# Shaping a nanobody against a YmaF family protein

The target is a YmaF family protein from Bacillota, possibly a single domain of it: MTISTQTHVHEIQGSTMIFAEIPHNHRFAGMTGQVIPIGNNDHIHSFEMNTDFTEIHLHGVGGFTGPSIFVGNGRHIHFASGTSTLNRGHVHGFLFATFIDDPLRD

The starting binder is a 122-residue nanobody: DVQLVESGGGSVQAGGSLRLSCAASGRVASIGDAAWFRQAPGKEREFVVAIYSFPGTTSYADSVKGRFTISVDNAKDTVYLQMNSLKPEDTAVYYCAAQVQELDLDRRRTYWGLGTQVTVSS

The site is mostly β-strand. Target G62 and G63 leave backbone accessible beside the ring of target F64. Target S46 and E48 lie on another strand, while target S81 to N87 run from a strand into a loop.

The nanobody meets target F64 with D33 from CDR1 and Y52 from CDR2, two of its three binding loops. CDR3 spreads across target E48, G60, G62 and T85, and framework residues rest on target I36 and I38.

Residues belong to the binder unless marked as the target's, and numbering runs sequentially along each chain, without an antibody scheme. Every structure and outcome here is computed, and none has been measured in an experiment. Each round makes three swaps in the working design, the best so far, so explanations involving any one swap are inferences.

## CDR3 and the loop around target T85

Is binding lost with A29L/R107Y/R108Y? Yes, predicted binding declines. L29 gives CDR1 a contact with target L86, while Y107 stays as peripheral as the arginine was. Y108 keeps the contacts with target T83 and T85 and spreads onto target G62 and S84. Elsewhere, Q99 loses its hydrogen bond to the backbone of target F47, and R109 leaves target E48. These mixed changes do not clearly explain the decline.

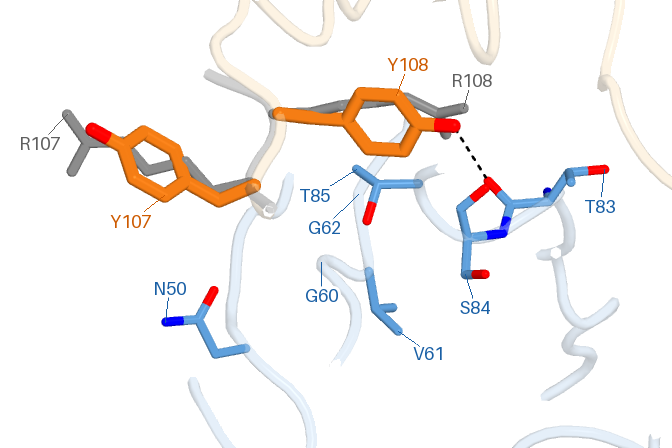
R108Y and R107Y near target N50, G62 and T85, with old side chains gray, new ones orange and target residues blue. Only one of the repeated predictions is pictured each time, with dashes for its possible hydrogen bonds; the discussion ignores those that don't recur across predictions.

Should Y52I/A97P/D106H go into affinity maturation? No, it is predicted to undermine binding. Y52 lies against target F64 and T65 and hydrogen-bonds to the latter's backbone, whereas isoleucine, with no ring or hydroxyl, reaches only target G66. H106 keeps the backbone bonds to target G60 and T85 but gives up target L58. P97, at the base of CDR3, loses a faint contact with target F64.

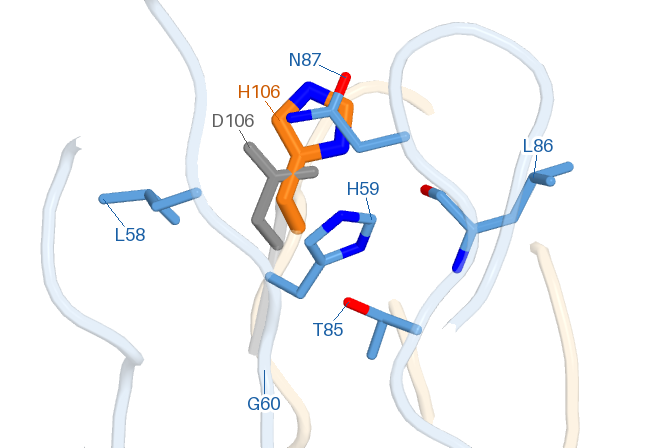
D106H among target L58, G60, T85 and N87.

True or false: A34E/D106A/R107K would boost affinity. False; predicted affinity falls sharply. A106 retains both backbone hydrogen bonds but loses the aspartate's contacts with target L58 and N87, suggesting that the side chain matters too. K107 settles against target E48, M49 and N50. E34 only grazes target F64, as alanine did, and its charge may be hard to accommodate there.

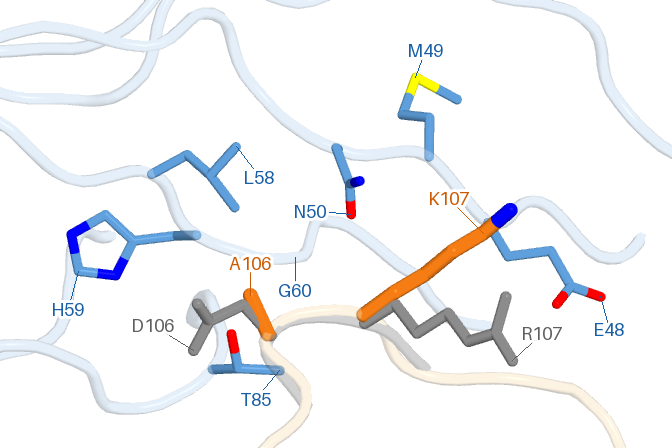
D106A and R107K with target E48, N50, L58 and G60.

## Around target F64 and its flanking strands

Would I regret ordering D33E/Y52F/R107Y? Probably; modelled binding is far worse. No reliable binding pose emerges, so the new contacts are unknown. In the working design, D33 and Y52 hydrogen-bond to the backbone of target F64 and T65, respectively. Lengthening the acid and removing the tyrosine hydroxyl could disturb both bonds at once.

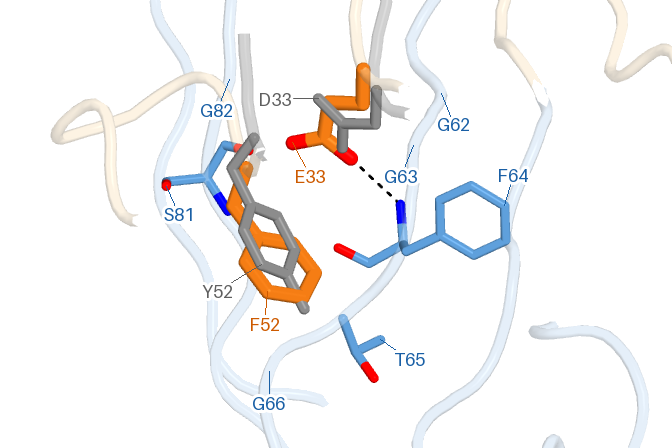
Y52F and D33E with target G63, F64 and T65.

Does Q101L/R107N/T110L cost binding? Yes, the predicted loss is large, and the nanobody cannot be placed with confidence. Q101 ordinarily rests on target T85, while T110 hydrogen-bonds to target E48 and touches target F64. Leucine side chains cannot form hydrogen bonds, so they may suit these partly polar spots poorly. R107 has little contact to lose.

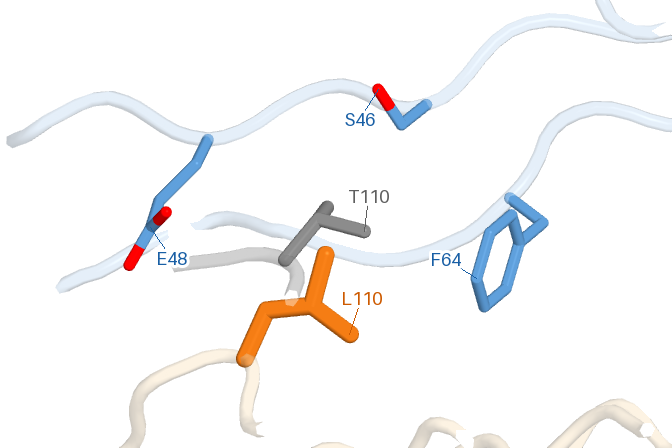
T110L with target S46, E48 and F64.

Is D33N/Y52L/R108E worth carrying forward? No, it is expected to weaken binding greatly. With the pose uncertain, only the old contacts offer clues. D33 loses its charge and Y52 its ring, both beside target F64. Position 108, where arginine bonds to the backbone of target T83, reverses its charge and loses its side-chain hydrogen-bond donors.

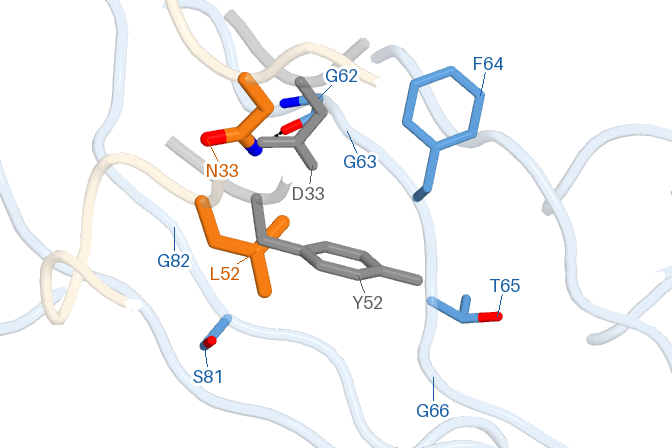
Y52L and D33N beside target G63, F64 and T65.

True or false: D33T/F54W/D106Q would tighten binding. False; computed affinity drops a long way. W54 extends CDR2's reach from target G82 and T83 to target M17, G93 and F94, and Q106 still lies against target L58 and N87. However, T33 loses the bond to the backbone of target F64, Y52 slips off that residue, and Q99 and T110 each lose a hydrogen bond. Extra contact at the edge may not repay a loosened centre.

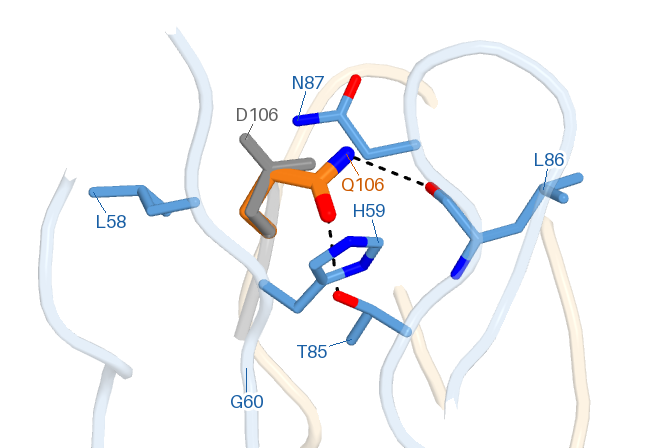
D106Q among target L58, G60, T85 and L86.

## The surface from target G62 to T85

Would ordering Y52R/R108H/R109K be a cause for regret? Probably; predicted binding is much poorer, and no dependable pose is found. R52 puts a flexible, charged side chain where a ring covered target F64. H108 shortens the residue that reached target T83 and T85, while K109 keeps the positive charge that lay beside target E48. Their effects cannot be separated.

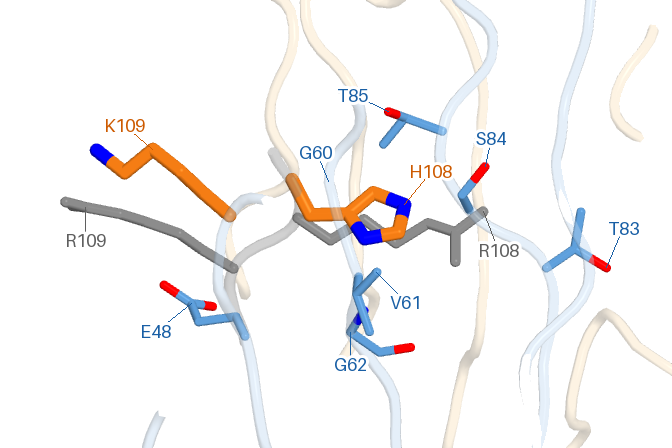
R108H and R109K with target E48, T83 and T85.

Is binding lost with S53T/Q99F/R108Y? No, it is predicted to improve, and this becomes the working design. F99 gives up glutamine's hydrogen bonds to the backbone of target F47 and G63, and lies across target G62, G63 and F64. Y108 adds target G62 and S84 to arginine's contacts, while T53 merely brushes target T83.

Glycines leave room for rings to approach a strand, which plausibly suits both aromatics. Yet R108Y also appears in the unsuccessful first round, so it does not guarantee a gain.

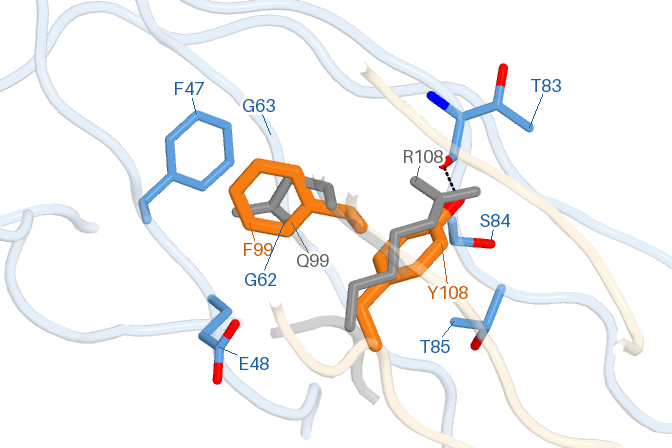
Q99F and R108Y near target G62, G63, S84 and T85.

Should G32N/D106N/R107Y join the working design? No, it seems to weaken binding in the model. N32 adds a hydrogen bond from CDR1 to the backbone of target G62. N106 keeps its backbone bonds but trades a hydrogen bond to target N87 for packing against it. Y107 remains marginal, and Q101 loses its packing against target L86. No single cause stands out.

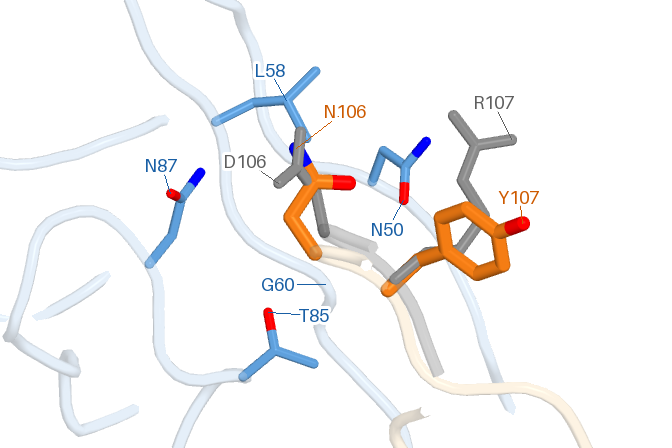
D106N and R107Y with target N50, L58, G60 and N87.

True or false: F54Y/D106E/Y108D would raise affinity. False; expected affinity falls steeply, and the pose shifts. Although just one carbon longer than aspartate, E106 holds none of the old contacts with target L58, G60, T85 and N87. D108 keeps only target T85 from the tyrosine's broad footprint. Y54 stays by target S81 and G82, so the damage probably lies in CDR3.

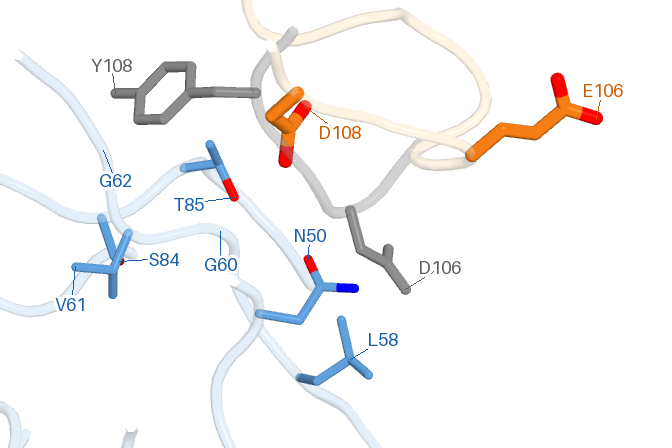
Y108D and D106E near target L58, G60, G62 and T85.

Is D33N/Y52S/F99I something I'd regret ordering? Probably; predicted binding gets worse. The nanobody shifts, with N33 and S52 leaving target F64 and bonding to target S81 instead. I99 still covers target G62 and G63 but no longer reaches target F64. All three positions thus release the same hydrophobic side chain, and the new polar contacts apparently do not compensate.

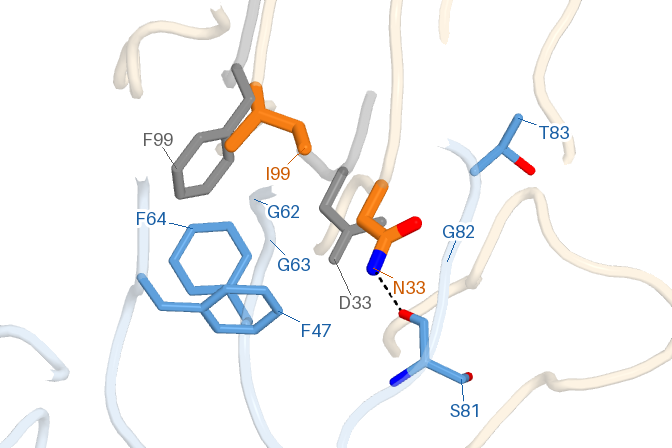
F99I and D33N with target G62, G63, F64 and S81.

Does binding suffer with A34V/Q101K/Y108T? Yes, severely in the prediction, which yields no trustworthy pose. Threonine is probably too small to span target G62, S84 and T85 as Y108 does. K101 brings a charge where glutamine bonded to the backbone of target L86, and V34 adds bulk near target F64.

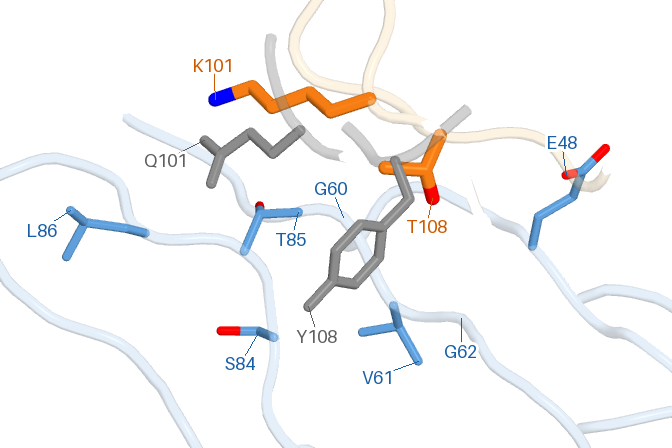
Y108T and Q101K with target G62, S84, T85 and L86.

Does S30E/A35L/Y108L belong in affinity maturation? No, computed binding declines. L108 keeps target G62 and T85 but loses target S84 and the bond to the backbone of target T83, consistent with a flat ring fitting better than a branched chain. In CDR1, L35 touches target F64 as alanine does, and E30 loses serine's glancing contact with target L86.

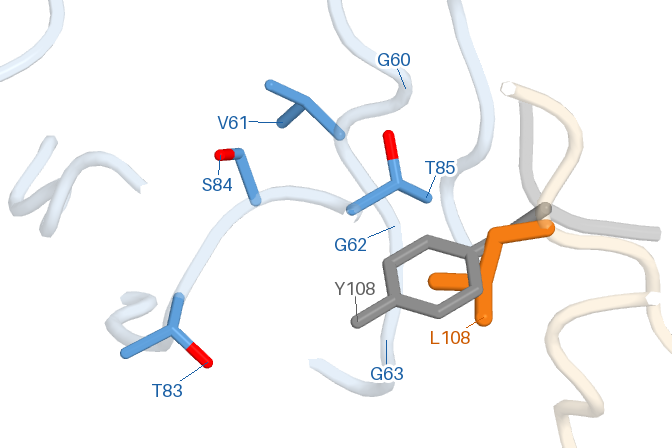
Y108L near target G62, T83, S84 and T85.

True or false: F54L/Y108F/T110P would boost affinity. False; predicted affinity stays about level, and the swaps are not kept. F108 covers target G62, S84 and T85 without bonding to target T83, suggesting that the ring matters more than the hydroxyl. P110 replaces hydrogen bonds to target E48 with packing. L54 loses target G82 and only skims target S81.

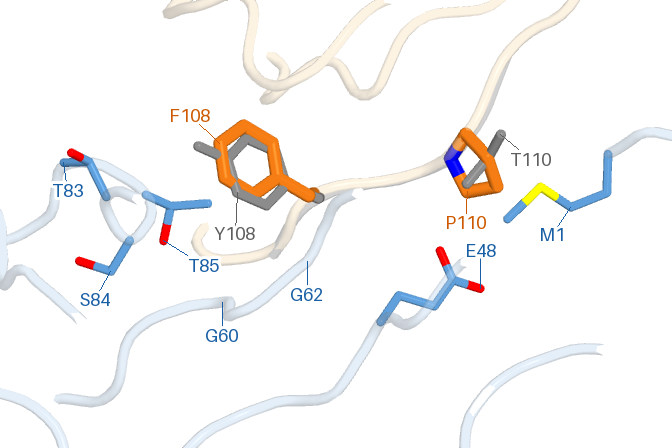
Y108F and T110P with target E48, G62, S84 and T85.

## CDR2 between target F64 and G82

Would I regret choosing D33F/A34L/Y52H? Probably; binding is predicted to be far weaker. F33, L34 and H52 all lose touch with target F64 as the pose moves. F33 lies against target E48, G62 and G63, H52 bonds to the backbone of target G62, and the binder's F47 leaves target I38. The added bulk in CDR1 may not fit the original arrangement.

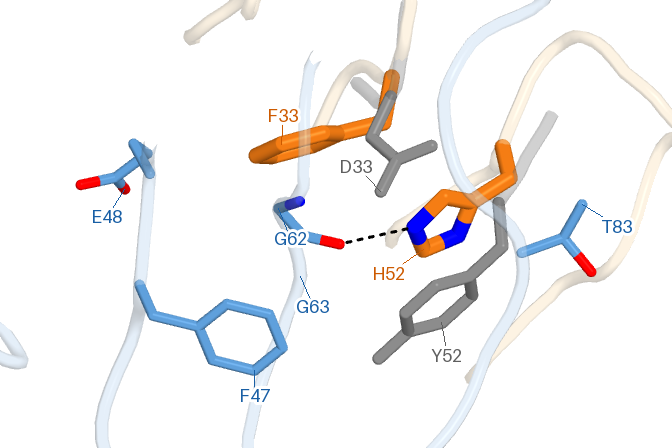
Y52H and D33F near target E48, G62 and G63, with the old binder laid onto the new pose.

Is binding lost with F54Y/Q101F/R109Y? Yes, modelled binding declines sharply, leaving the pose unresolved. F54 ordinarily meets target S81 and G82, Q101 fits against target T85 and L86, and R109 hardly reaches target E48. Phenylalanine joins leucine and lysine as replacements for Q101 that accompany an uncertain pose. This hints that a neutral, polar side chain suits that target loop.

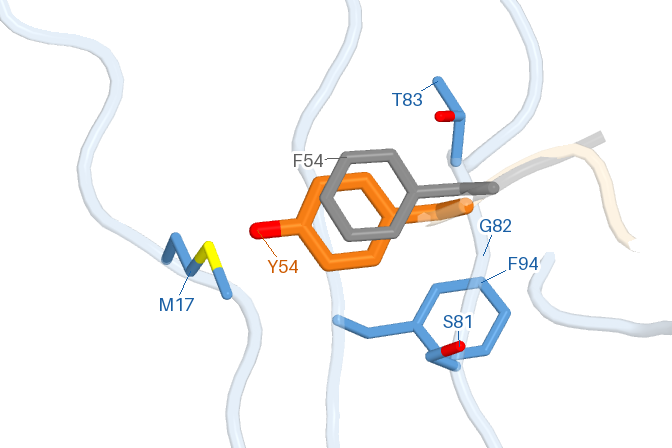
F54Y with target M17, S81, G82 and F94.

Should S30T/Y52W/F54L go into affinity maturation? It is optional; predicted binding is about the same, and the working design stays. W52 preserves tyrosine's contacts with target F64 and T65, adding target I44 and a bond to the backbone of target F64. A large aromatic that can donate a hydrogen bond seems acceptable here. L54 keeps target G82 but loses the bond to target S81, and T30 makes no lasting contact.

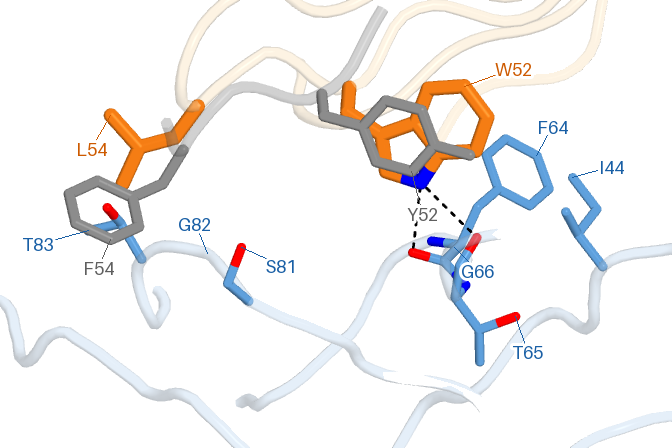
Y52W and F54L near target I44, F64, T65 and G82.

## CDR3 at target S46 and N87

True or false: D104G/D106N/T110K would boost affinity. True; predicted affinity goes up, and the swaps are kept. K110 exchanges threonine's bonds to target E48 for one to target S46, and lies against target S46 and F64. Lysine's long carbon chain and polar tip plausibly suit that pair.

N106 preserves aspartate's contacts and adds packing against target N87. Position 104 has no stable contact before or after. Together the swaps make CDR3 more positive, which might help near target E48, but none can take the credit alone.

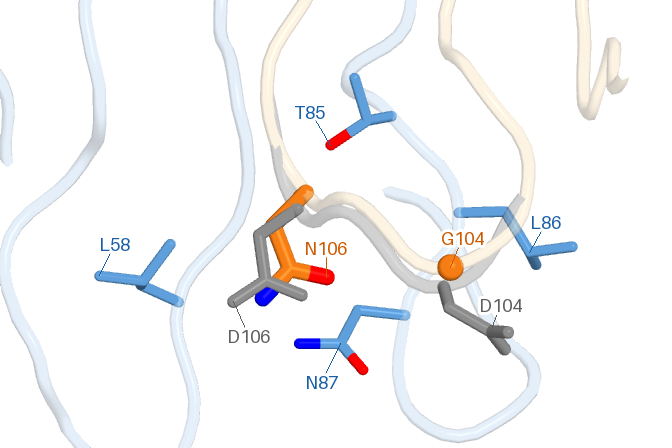
D106N and D104G with target L58, T85, L86 and N87.

## The whole interface

The best design overall carries S53T/Q99F/R108Y from round 9 and D104G/D106N/T110K from round 19. It is predicted to bind far better than the starting nanobody, with a confidently modelled interface.

Its sequence is: DVQLVESGGGSVQAGGSLRLSCAASGRVASIGDAAWFRQAPGKEREFVVAIYTFPGTTSYADSVKGRFTISVDNAKDTVYLQMNSLKPEDTAVYYCAAFVQELGLNRYRKYWGLGTQVTVSS

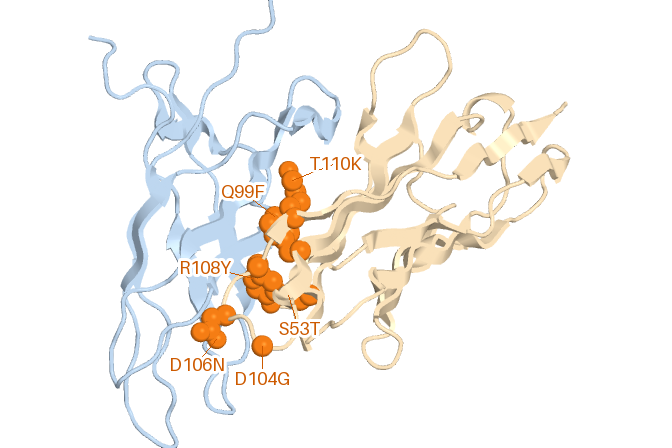
The whole final complex, with the target pale blue, the binder pale orange and side chains that differ from the start as orange spheres.

The predictions favor aromatic rings over the target's glycine-rich strand. Phenylalanine at 99 covers target G62 to F64, and tyrosine or phenylalanine at 108 spans target G62, S84 and T85. Around target F64, they favor aspartate at 33 and tyrosine or tryptophan at 52, which combine packing with hydrogen bonds to the target backbone. Lysine at 110 links that patch to target S46.

Along target T85 to N87, the preference is for glutamine at 101 and a short polar residue, asparagine or aspartate, at 106, whose backbone pairs with target G60. Position 54 appears to accept leucine as well as phenylalanine. The binder's framework F37 and F47 supply hydrophobic contact with target I36 and I38.

Because the swaps always come in groups, the warnings are tentative. The predictions argue against replacing D33 or Q101, enlarging A34, lengthening or truncating the side chain at 106, and putting small, aliphatic or acidic residues at 108. They also disfavor giving up the large hydrogen-bonding ring at 52, or gaining contacts at the edge while losing the hold on target F64.